# Exploring a nanobody interface with a DnaA N-terminal domain protein

The target is a DnaA N-terminal domain-containing protein from Actinomycetota.

Target sequence: MDIVAIRSQWVSILDRLERKDHIAWLAFFDARLVSIDRNTLSLDYSDSQKFATSHQFTASRQKHTALLEEAIFEVLGTKLTIAQDS

Starting nanobody, numbered sequentially along the chain: QVQLVESGGGLVQAGGSLRLSCAASGFTFSKIAIYWYRQAPGKEREWVAAIRIALDRTEYADSVKGRFTISRDNAKNTVYLQMNSLKPEDTAVYYCYVETGEEYWGQGTQVTVSA

Backbone model:
């Protein structure tokens, strides 16, 4: 899977994520796709973290990331792992 | 087909005001964030302000806080940047930007602030 293929489907992935969990969608809707290596997709979503509340942030991020990975699998048929690039 | 078009730039005296517009067509307007960047000659492009429309949240760089205000007109799919108390250091080409898996930049609008 290359990044161009992921970019072409990214709006569909985000639409799926929104139907699954609107808060998870808010965490990623303006994330930048940086790179992919060995089924790890690197995203830049640091700006979206400014809207998250403080200490619940880590637990919510794990849940939201898992939901994004589910949405990716449902649209692409590929299991990708999300990593934050910075 | 997606498109970002800036307008409203011009020449203004220091202390004056301008309002820039960014018309965003081909996006689902309620589900995007629109970012304003600027680039002065010989400098790197720098972030100025943003509105995350889905969150109804605005953010401003420290250098423009209190002087610049973002607003929007959902019916026109347009974001405005009201620039008050302009300084010569605000002189730049101003760009709007949207990220949706791809990067979308407008063509830019020139703002020139004379002493």
């Amino acid at each position: 899977m290359d990044i161009v293929a992921i970019r072409s489907q990214w709006v569909s992935i985000l639409d799926r994520l929104e139907r699954k969990d609107h808060i998870a969608w808010l965490a990623f809707f303006d994330a930048r796709l940086v790179s992919i290596d060995r089924n790890t997709l690197s995203l830049d979503y640091s700006d979206s973290q400014k809207f998250a509340t403080s200490h619940q942030f880590t637990a919510s991020r794990q849940k939201h990331t898992a939901l994004l990975e589910e949405a990716i699998f449902e649209v692409l048929g590929t299991k990708l792992t999300i990593a934050q690039d910075s | 087909q997606v498109q970002l078009v800036e307008s409203g730039g011009g020449l203004v005296q220091a202390g004056g005001s301008l309002r820039l517009s960014c018309a965003a067509s081909g996006f689902t307007f309620s589900k995007i964030a629109i970012y304003w960047y600027r680039q002065a000659p010989g400098k790197e492009r720098e972030w100025v302000a943003a509105i995350r429309i889905a969150l109804d949240r605005t953010e401003y760089a420290d250098s423009v806080k209190g002087r610049f205000t973002i607003s929007r007109d959902n019916a026109k799919n347009t974001v405005y940047l009201q620039m008050n108390s302009l300084k010569p250091e605000d002189t730049a080409v101003y760009y709007c930007y949207v990220e949706t898996g791809e990067e979308y930049w407008g063509q830019g609008t020139q703002v020139t602030v004379s002493a």

All structures and binding outcomes here come from computation, not experiment.

## 1. What does A33Q/Y35F/E102M do to the starting design?

In the binder's CDR1 loop, Ala33 rests against target Phe29 and Asp30, and Tyr35 hydrogen-bonds to that aspartate. Glu102 in CDR3 grazes target Arg7.

The variant ranks lower, with no reliable bound arrangement, so the starting design remains the current lead. Losing the tyrosine hydroxyl or crowding position 33 could be responsible.

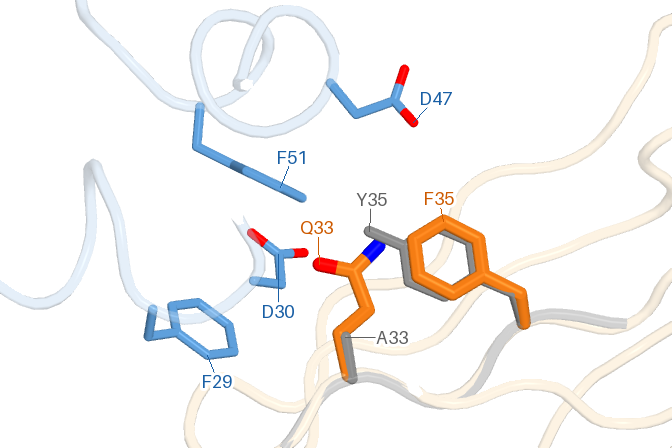
Y35F and A33Q laid onto the starting pose near target Phe29 and Asp30, with old side chains gray, new ones orange and target residues blue. Only one of the repeated predictions is pictured each time, with dashes for its possible hydrogen bonds; some don't hold up in repeat predictions, and the text doesn't count them.

## 2. How does R57I fare in CDR2?

Binder Arg57 makes only glancing contact with target Phe51. Replacing it with isoleucine is predicted to impair binding, and the nanobody's placement becomes uncertain. So marginal a contact does not explain the setback.

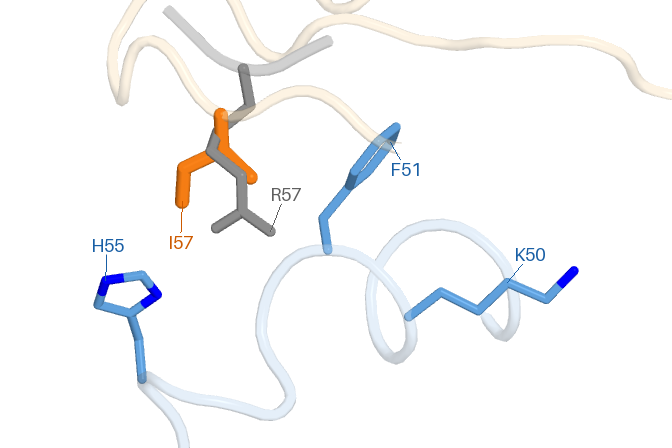
R57I beside target Lys50, Phe51 and His55.

## 3. What about R52I in the same loop?

Binder Arg52 lies against target Phe29 and Phe51 and forms a salt bridge with Asp30. The substitution is disfavored by the calculation, which finds no dependable pose. In this background, a hydrophobic side chain may not make up for the lost charge pair.

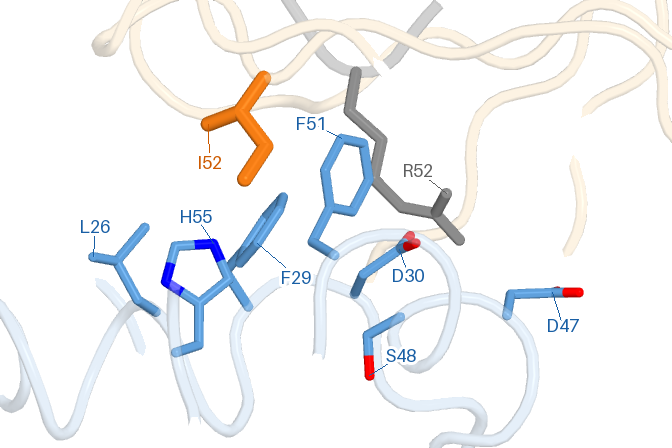
R52I among target Phe29, Asp30 and Phe51.

## 4. Does T100I change the picture?

Thr100, in the binder's CDR3, just reaches target Trp10 and Val11. Predicted binding is weaker with isoleucine, and the complex cannot be modelled with confidence. Those light contacts offer no clear reason, though the position may prefer a polar group.

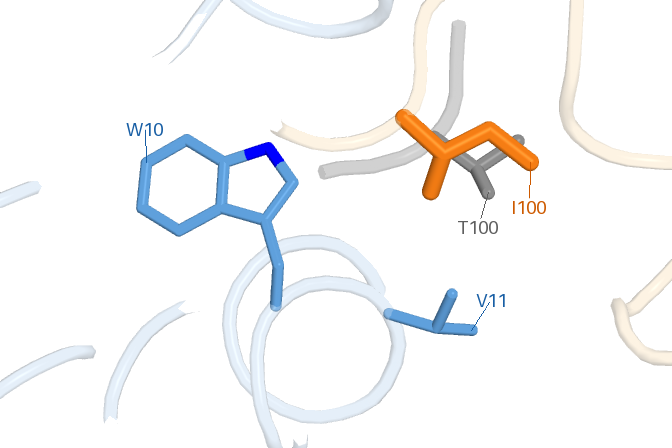
T100I next to target Trp10 and Val11.

## 5. What happens with R52I/R57I/T100Q together?

This variant replaces binder Arg52, which touches target Phe29, Asp30 and Phe51, along with Arg57 at the edge of Phe51 and Thr100 near target Trp10 and Val11. Predicted affinity rises sharply, and this becomes the current lead.

Ile52 now meets target Phe29, Phe51 and Phe57, Ile57 leans on Phe51, and Gln100 contacts Val11. Binder Lys31 gains a salt bridge to target Asp15 and Tyr35 reaches target Lys50, while binder Glu99 comes close to the like-charged target Asp47.

The isoleucines plausibly form a joint hydrophobic surface for the aromatic rings. Each was disfavored alone, however, and T100Q is not isolated, so the credit belongs to the combination.

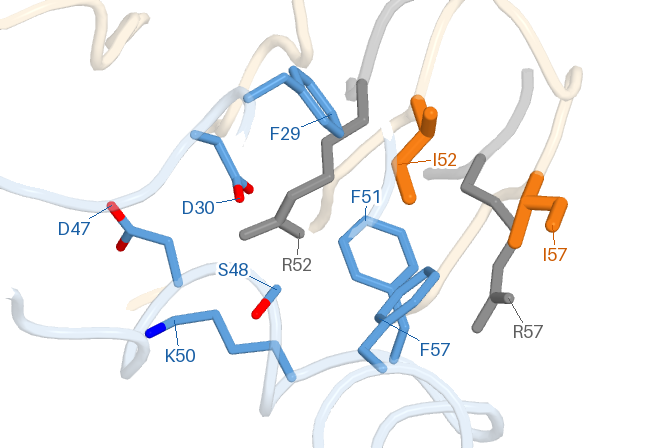
R52I and R57I with target Phe29, Phe51 and Phe57.

## 6. How does the current lead respond to Y35T?

Binder Tyr35 hydrogen-bonds to target Asp30 and the Asp47 backbone while nestling against Asp47, Lys50 and Phe51. With threonine, the design ranks far lower and has no trustworthy pose. Threonine keeps a hydroxyl but is probably too short to reach the same partners or fill the ring's space.

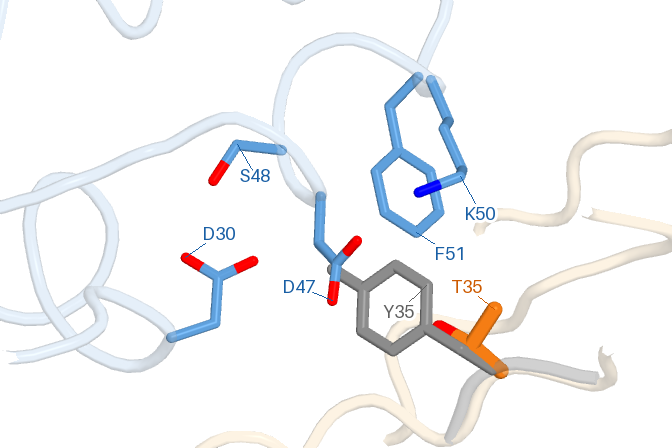
Y35T near target Asp30, Asp47, Lys50 and Phe51.

## 7. Where does Y35P/A50I/I52V land?

Alongside Tyr35 and its hydrogen bonds, this changes two binder CDR2 residues: Ala50, which touches target Phe51, and Ile52, which touches Phe29, Phe51 and Phe57.

The calculation strongly disfavors the variant and leaves its binding mode unresolved. All three substitutions reshape the surface facing Phe51, and proline may also disturb the binder's backbone.

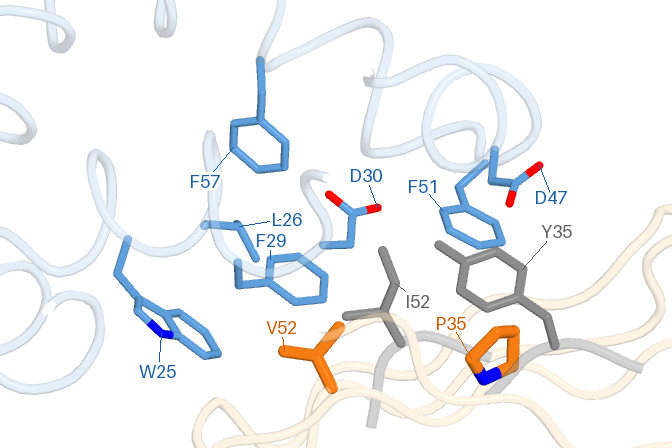
Y35P and I52V with target Phe29, Asp30, Phe51 and Phe57.

## 8. What difference does A54S make?

Ala54 in the binder's CDR2 sits against target Trp25. Predicted binding is essentially unchanged with serine, and the substitution is not kept. Ser54 only skims target Trp25 and Leu26, suggesting that close contact here contributes little.

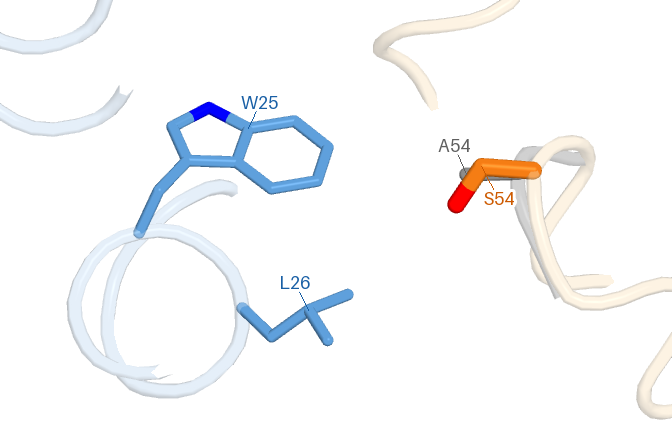
A54S beside target Trp25 and Leu26.

## 9. What follows from A33I?

Binder Ala33 presents its methyl group to target Phe29. With isoleucine there, predicted affinity falls steeply.

Ile33 touches target Phe29, Asp30 and Phe51, but its neighbors rearrange. Binder Ile52 leaves Phe29, Tyr35 trades its Asp30 hydrogen bond for one to the target Ser48 backbone, and Gly101 loses its bond to target Arg7. The added bulk seems to disturb the surrounding fit.

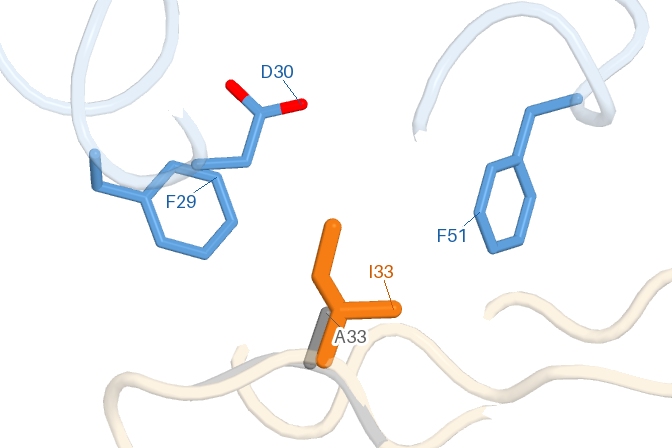
A33I with target Phe29, Asp30 and Phe51.

## 10. How does Y35F/L55F/E59D compare?

Binder Tyr35 bonds to target Asp30 and Asp47. In CDR2, Leu55 contacts target Leu26, while Glu59 lies along target Lys50 and Phe51 and hydrogen-bonds to the Ala52 backbone.

Predicted binding is much weaker, with no convincing complex. The missing hydroxyl, the bulkier residue 55 and the shorter acid could each contribute.

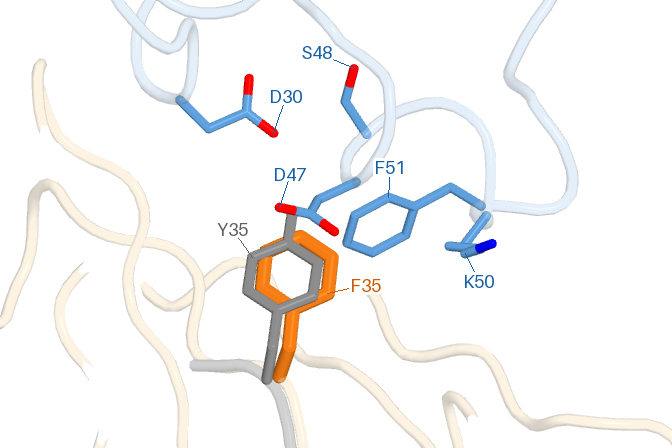
Y35F near target Asp30, Asp47 and Phe51.

## 11. What comes of K31L/E99N/G101Q?

Binder Lys31 pairs with target Asp15 and Glu18 and touches Trp25. In CDR3, Glu99 forms a salt bridge with target Arg32 near Asp30 and Asp47, and the Gly101 backbone bonds to target Arg7. The variant ranks far below the current lead.

Leu31 keeps the same neighbors without the salt bridges. Asn99 hydrogen-bonds to target Asp47 and the Asp30 backbone, and Gln101 to the backbone of target Ala31 and Leu33. Putting a hydrocarbon against two acids may outweigh these gains, though K31L is not tested alone.

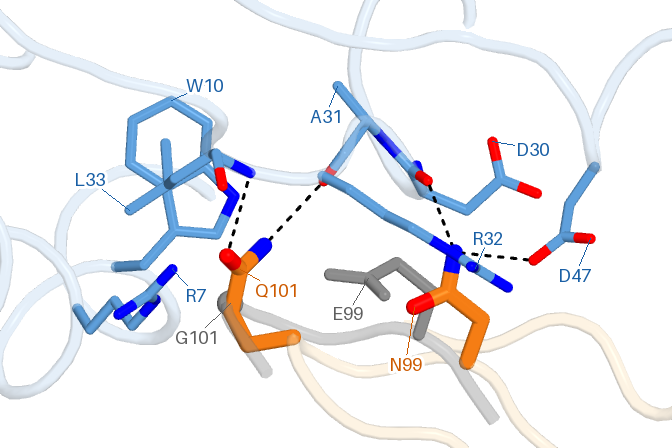
E99N and G101Q with target Asp30, Ala31, Leu33 and Asp47.

## 12. Which way does Y35K/I52T/Y97W move the prediction?

Binder Tyr35 and Ile52 both contact target Phe51, while Tyr97 in CDR3 touches and hydrogen-bonds to target Arg32. The trio is predicted to impair binding severely, and no reliable pose emerges. Lysine and threonine probably make poorer partners for the aromatic patch, but their effects cannot be separated from the tryptophan's.

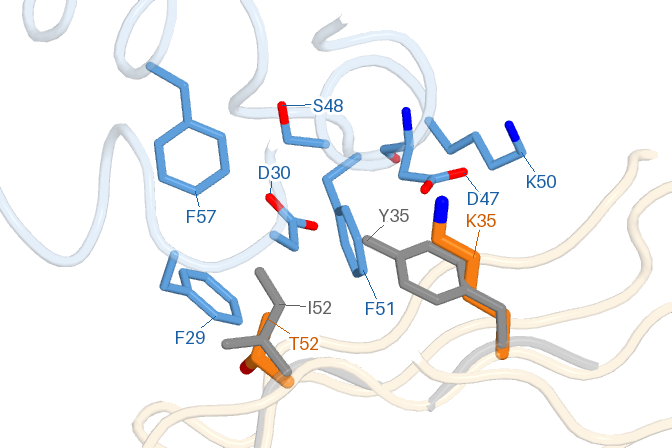
Y35K and I52T laid onto the current lead's pose near target Phe29, Asp30 and Phe51.

## 13. What is the effect of E59Q?

Binder Glu59 contacts target Lys50, Phe51 and the Ala52 backbone. Glutamine has a similar shape but no charge.

Predicted affinity falls a long way, and the docking becomes uncertain. The negative charge may complement nearby Lys50, although the current lead shows no salt bridge between them.

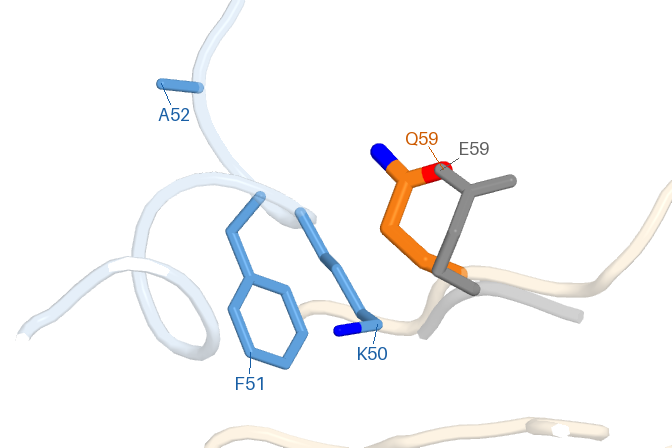
E59Q beside target Lys50, Phe51 and Ala52.

## 14. How does I51M/Y97W/E99Y rank?

Ile51 in the binder's CDR2 brushes target Phe51, while Tyr97 and Glu99 both engage target Arg32. The variant ranks about level with the current lead and is not carried forward.

Met51 stays peripheral, Trp97 lies against target Arg32 and Asp47, and Tyr99 contacts target Ala31 and Arg32 and bonds to the Leu33 backbone. The Glu99 salt bridge and binder Tyr35's bond to target Asp30 both disappear, so gains and losses may cancel.

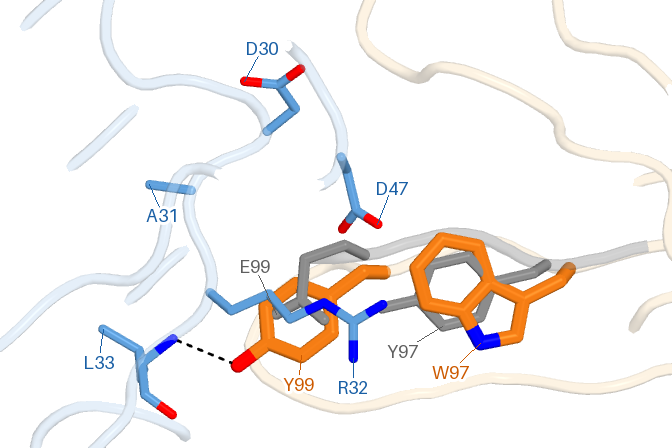
E99Y and Y97W with target Ala31, Arg32, Leu33 and Asp47.

## 15. And E99A on its own?

Binder Glu99 touches target Asp30 and pairs with Arg32, but also sits near the negative Asp47. Alanine is predicted to improve binding, making this variant the current lead.

Ala99 still contacts Asp30 and Arg32. Binder Gly101 exchanges its bond to target Arg7 for backbone-to-backbone hydrogen bonds with Ala31 and Leu33, and binder Glu59 gains a bond to target Thr53.

Relief of charge repulsion probably helps, and small size may let the backbones meet. Asparagine and tyrosine also removed the charge without a net gain, though both came with other substitutions.

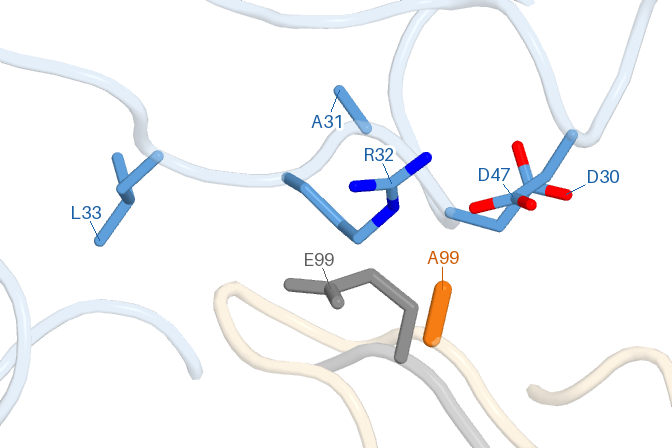
E99A near target Asp30, Arg32 and Asp47.

## 16. What does I32R/E59D/G101S bring?

Ile32 in the binder's CDR1 grazes target Phe29. Binder Glu59 bonds to target Thr53 and Ser54, and Gly101 to target Ala31 and Leu33. The calculation disfavors this set.

Arg32 on the binder makes only faint contacts, and Asp59 bonds to the target Ala52 backbone instead. Ser101 touches target Arg7 and Trp10 and keeps the Leu33 bond, but not the one to Ala31. Binder Glu103 also loses its salt bridge to target Arg32. Together, these lost polar links may explain the decline.

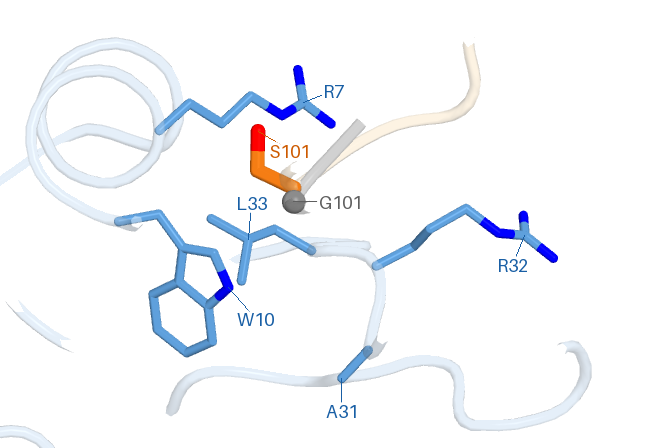
G101S with target Arg7, Trp10, Ala31 and Leu33.

## 17. Does I34M/D56S/I57P shift the balance?

Binder Ile34 in CDR1 and Asp56 in CDR2 have no consistent target contact, whereas Ile57 rests on target Phe51. Predicted binding is weaker for this variant.

Pro57 still meets Phe51 and the other two remain unengaged, so the contacts do not account for the result. Altered loop shape is one possibility.

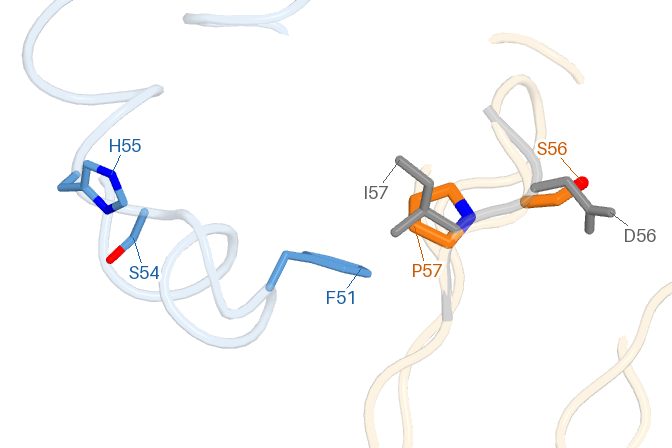
I57P and D56S near target Phe51, Ser54 and His55.

## 18. How does A33Y/I52L/A99K perform?

Binder Ala33 contacts target Phe29, Ile52 contacts Phe29 and Phe51, and Ala99 contacts target Asp30 and Arg32. The variant ranks much lower and cannot be placed confidently. Tyrosine may crowd position 33, as isoleucine seemed to, and Lys99 could repel target Arg32.

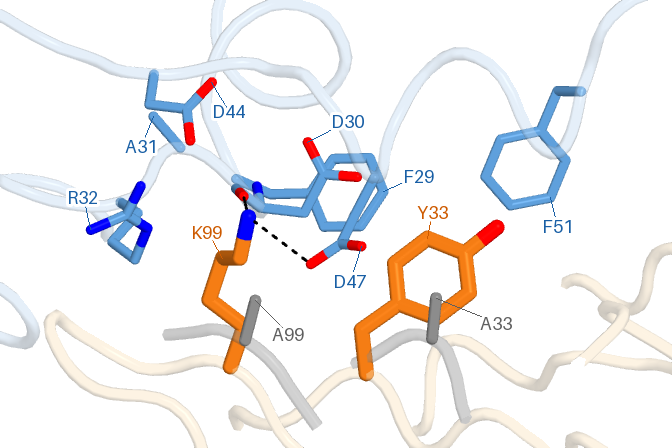
A99K and A33Y with target Phe29, Asp30, Arg32 and Asp47.

## What does this target want from a binder?

The best design overall is variant 15, which carries R52I/R57I/E99A/T100Q. It ranks far higher than the start, and its interface is predicted with confidence.

Final sequence: QVQLVESGGGLVQAGGSLRLSCAASGFTFSKIAIYWYRQAPGKEREWVAAIIIALDITEYADSVKGRFTISRDNAKNTVYLQMNSLKPEDTAVYYCYVAQGEEYWGQGTQVTVSA

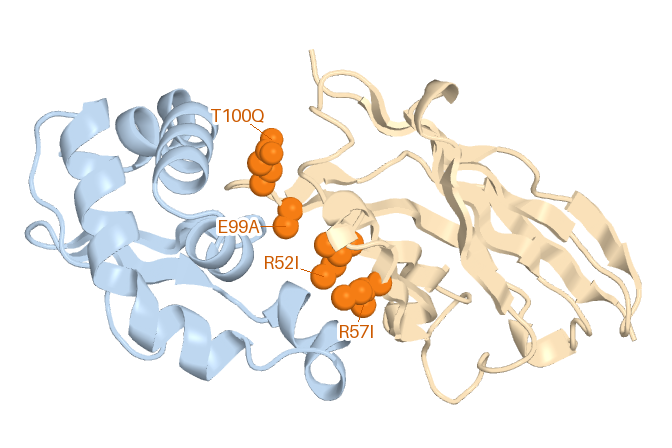
The whole final complex, with the target pale blue, the binder pale orange and side chains that differ from the start as orange spheres.

The predictions favor hydrophobic cover for target Phe29 and Phe51, supplied by binder Ala33, Ala50, Ile52 and Ile57. The isoleucines are favored as a package with polar Gln100. Beside them, binder Tyr35 combines ring contacts with hydrogen bonds, and every variant replacing it ranks lower.

Around that patch, the favored design matches charges: binder Lys31 with target Asp15 and Glu18, binder Glu102 with target Arg7, and binder Glu103 with target Arg32. It keeps glutamate at binder position 59, within reach of target Thr53 and Ser54. In CDR3, small Ala99 and Gly101 accompany backbone pairing with target Ala31 and Leu33.

The calculations argue against enlarging binder Ala33, replacing Tyr35 or neutralizing Glu59, and they prefer alanine to glutamate at position 99, next to target Asp47.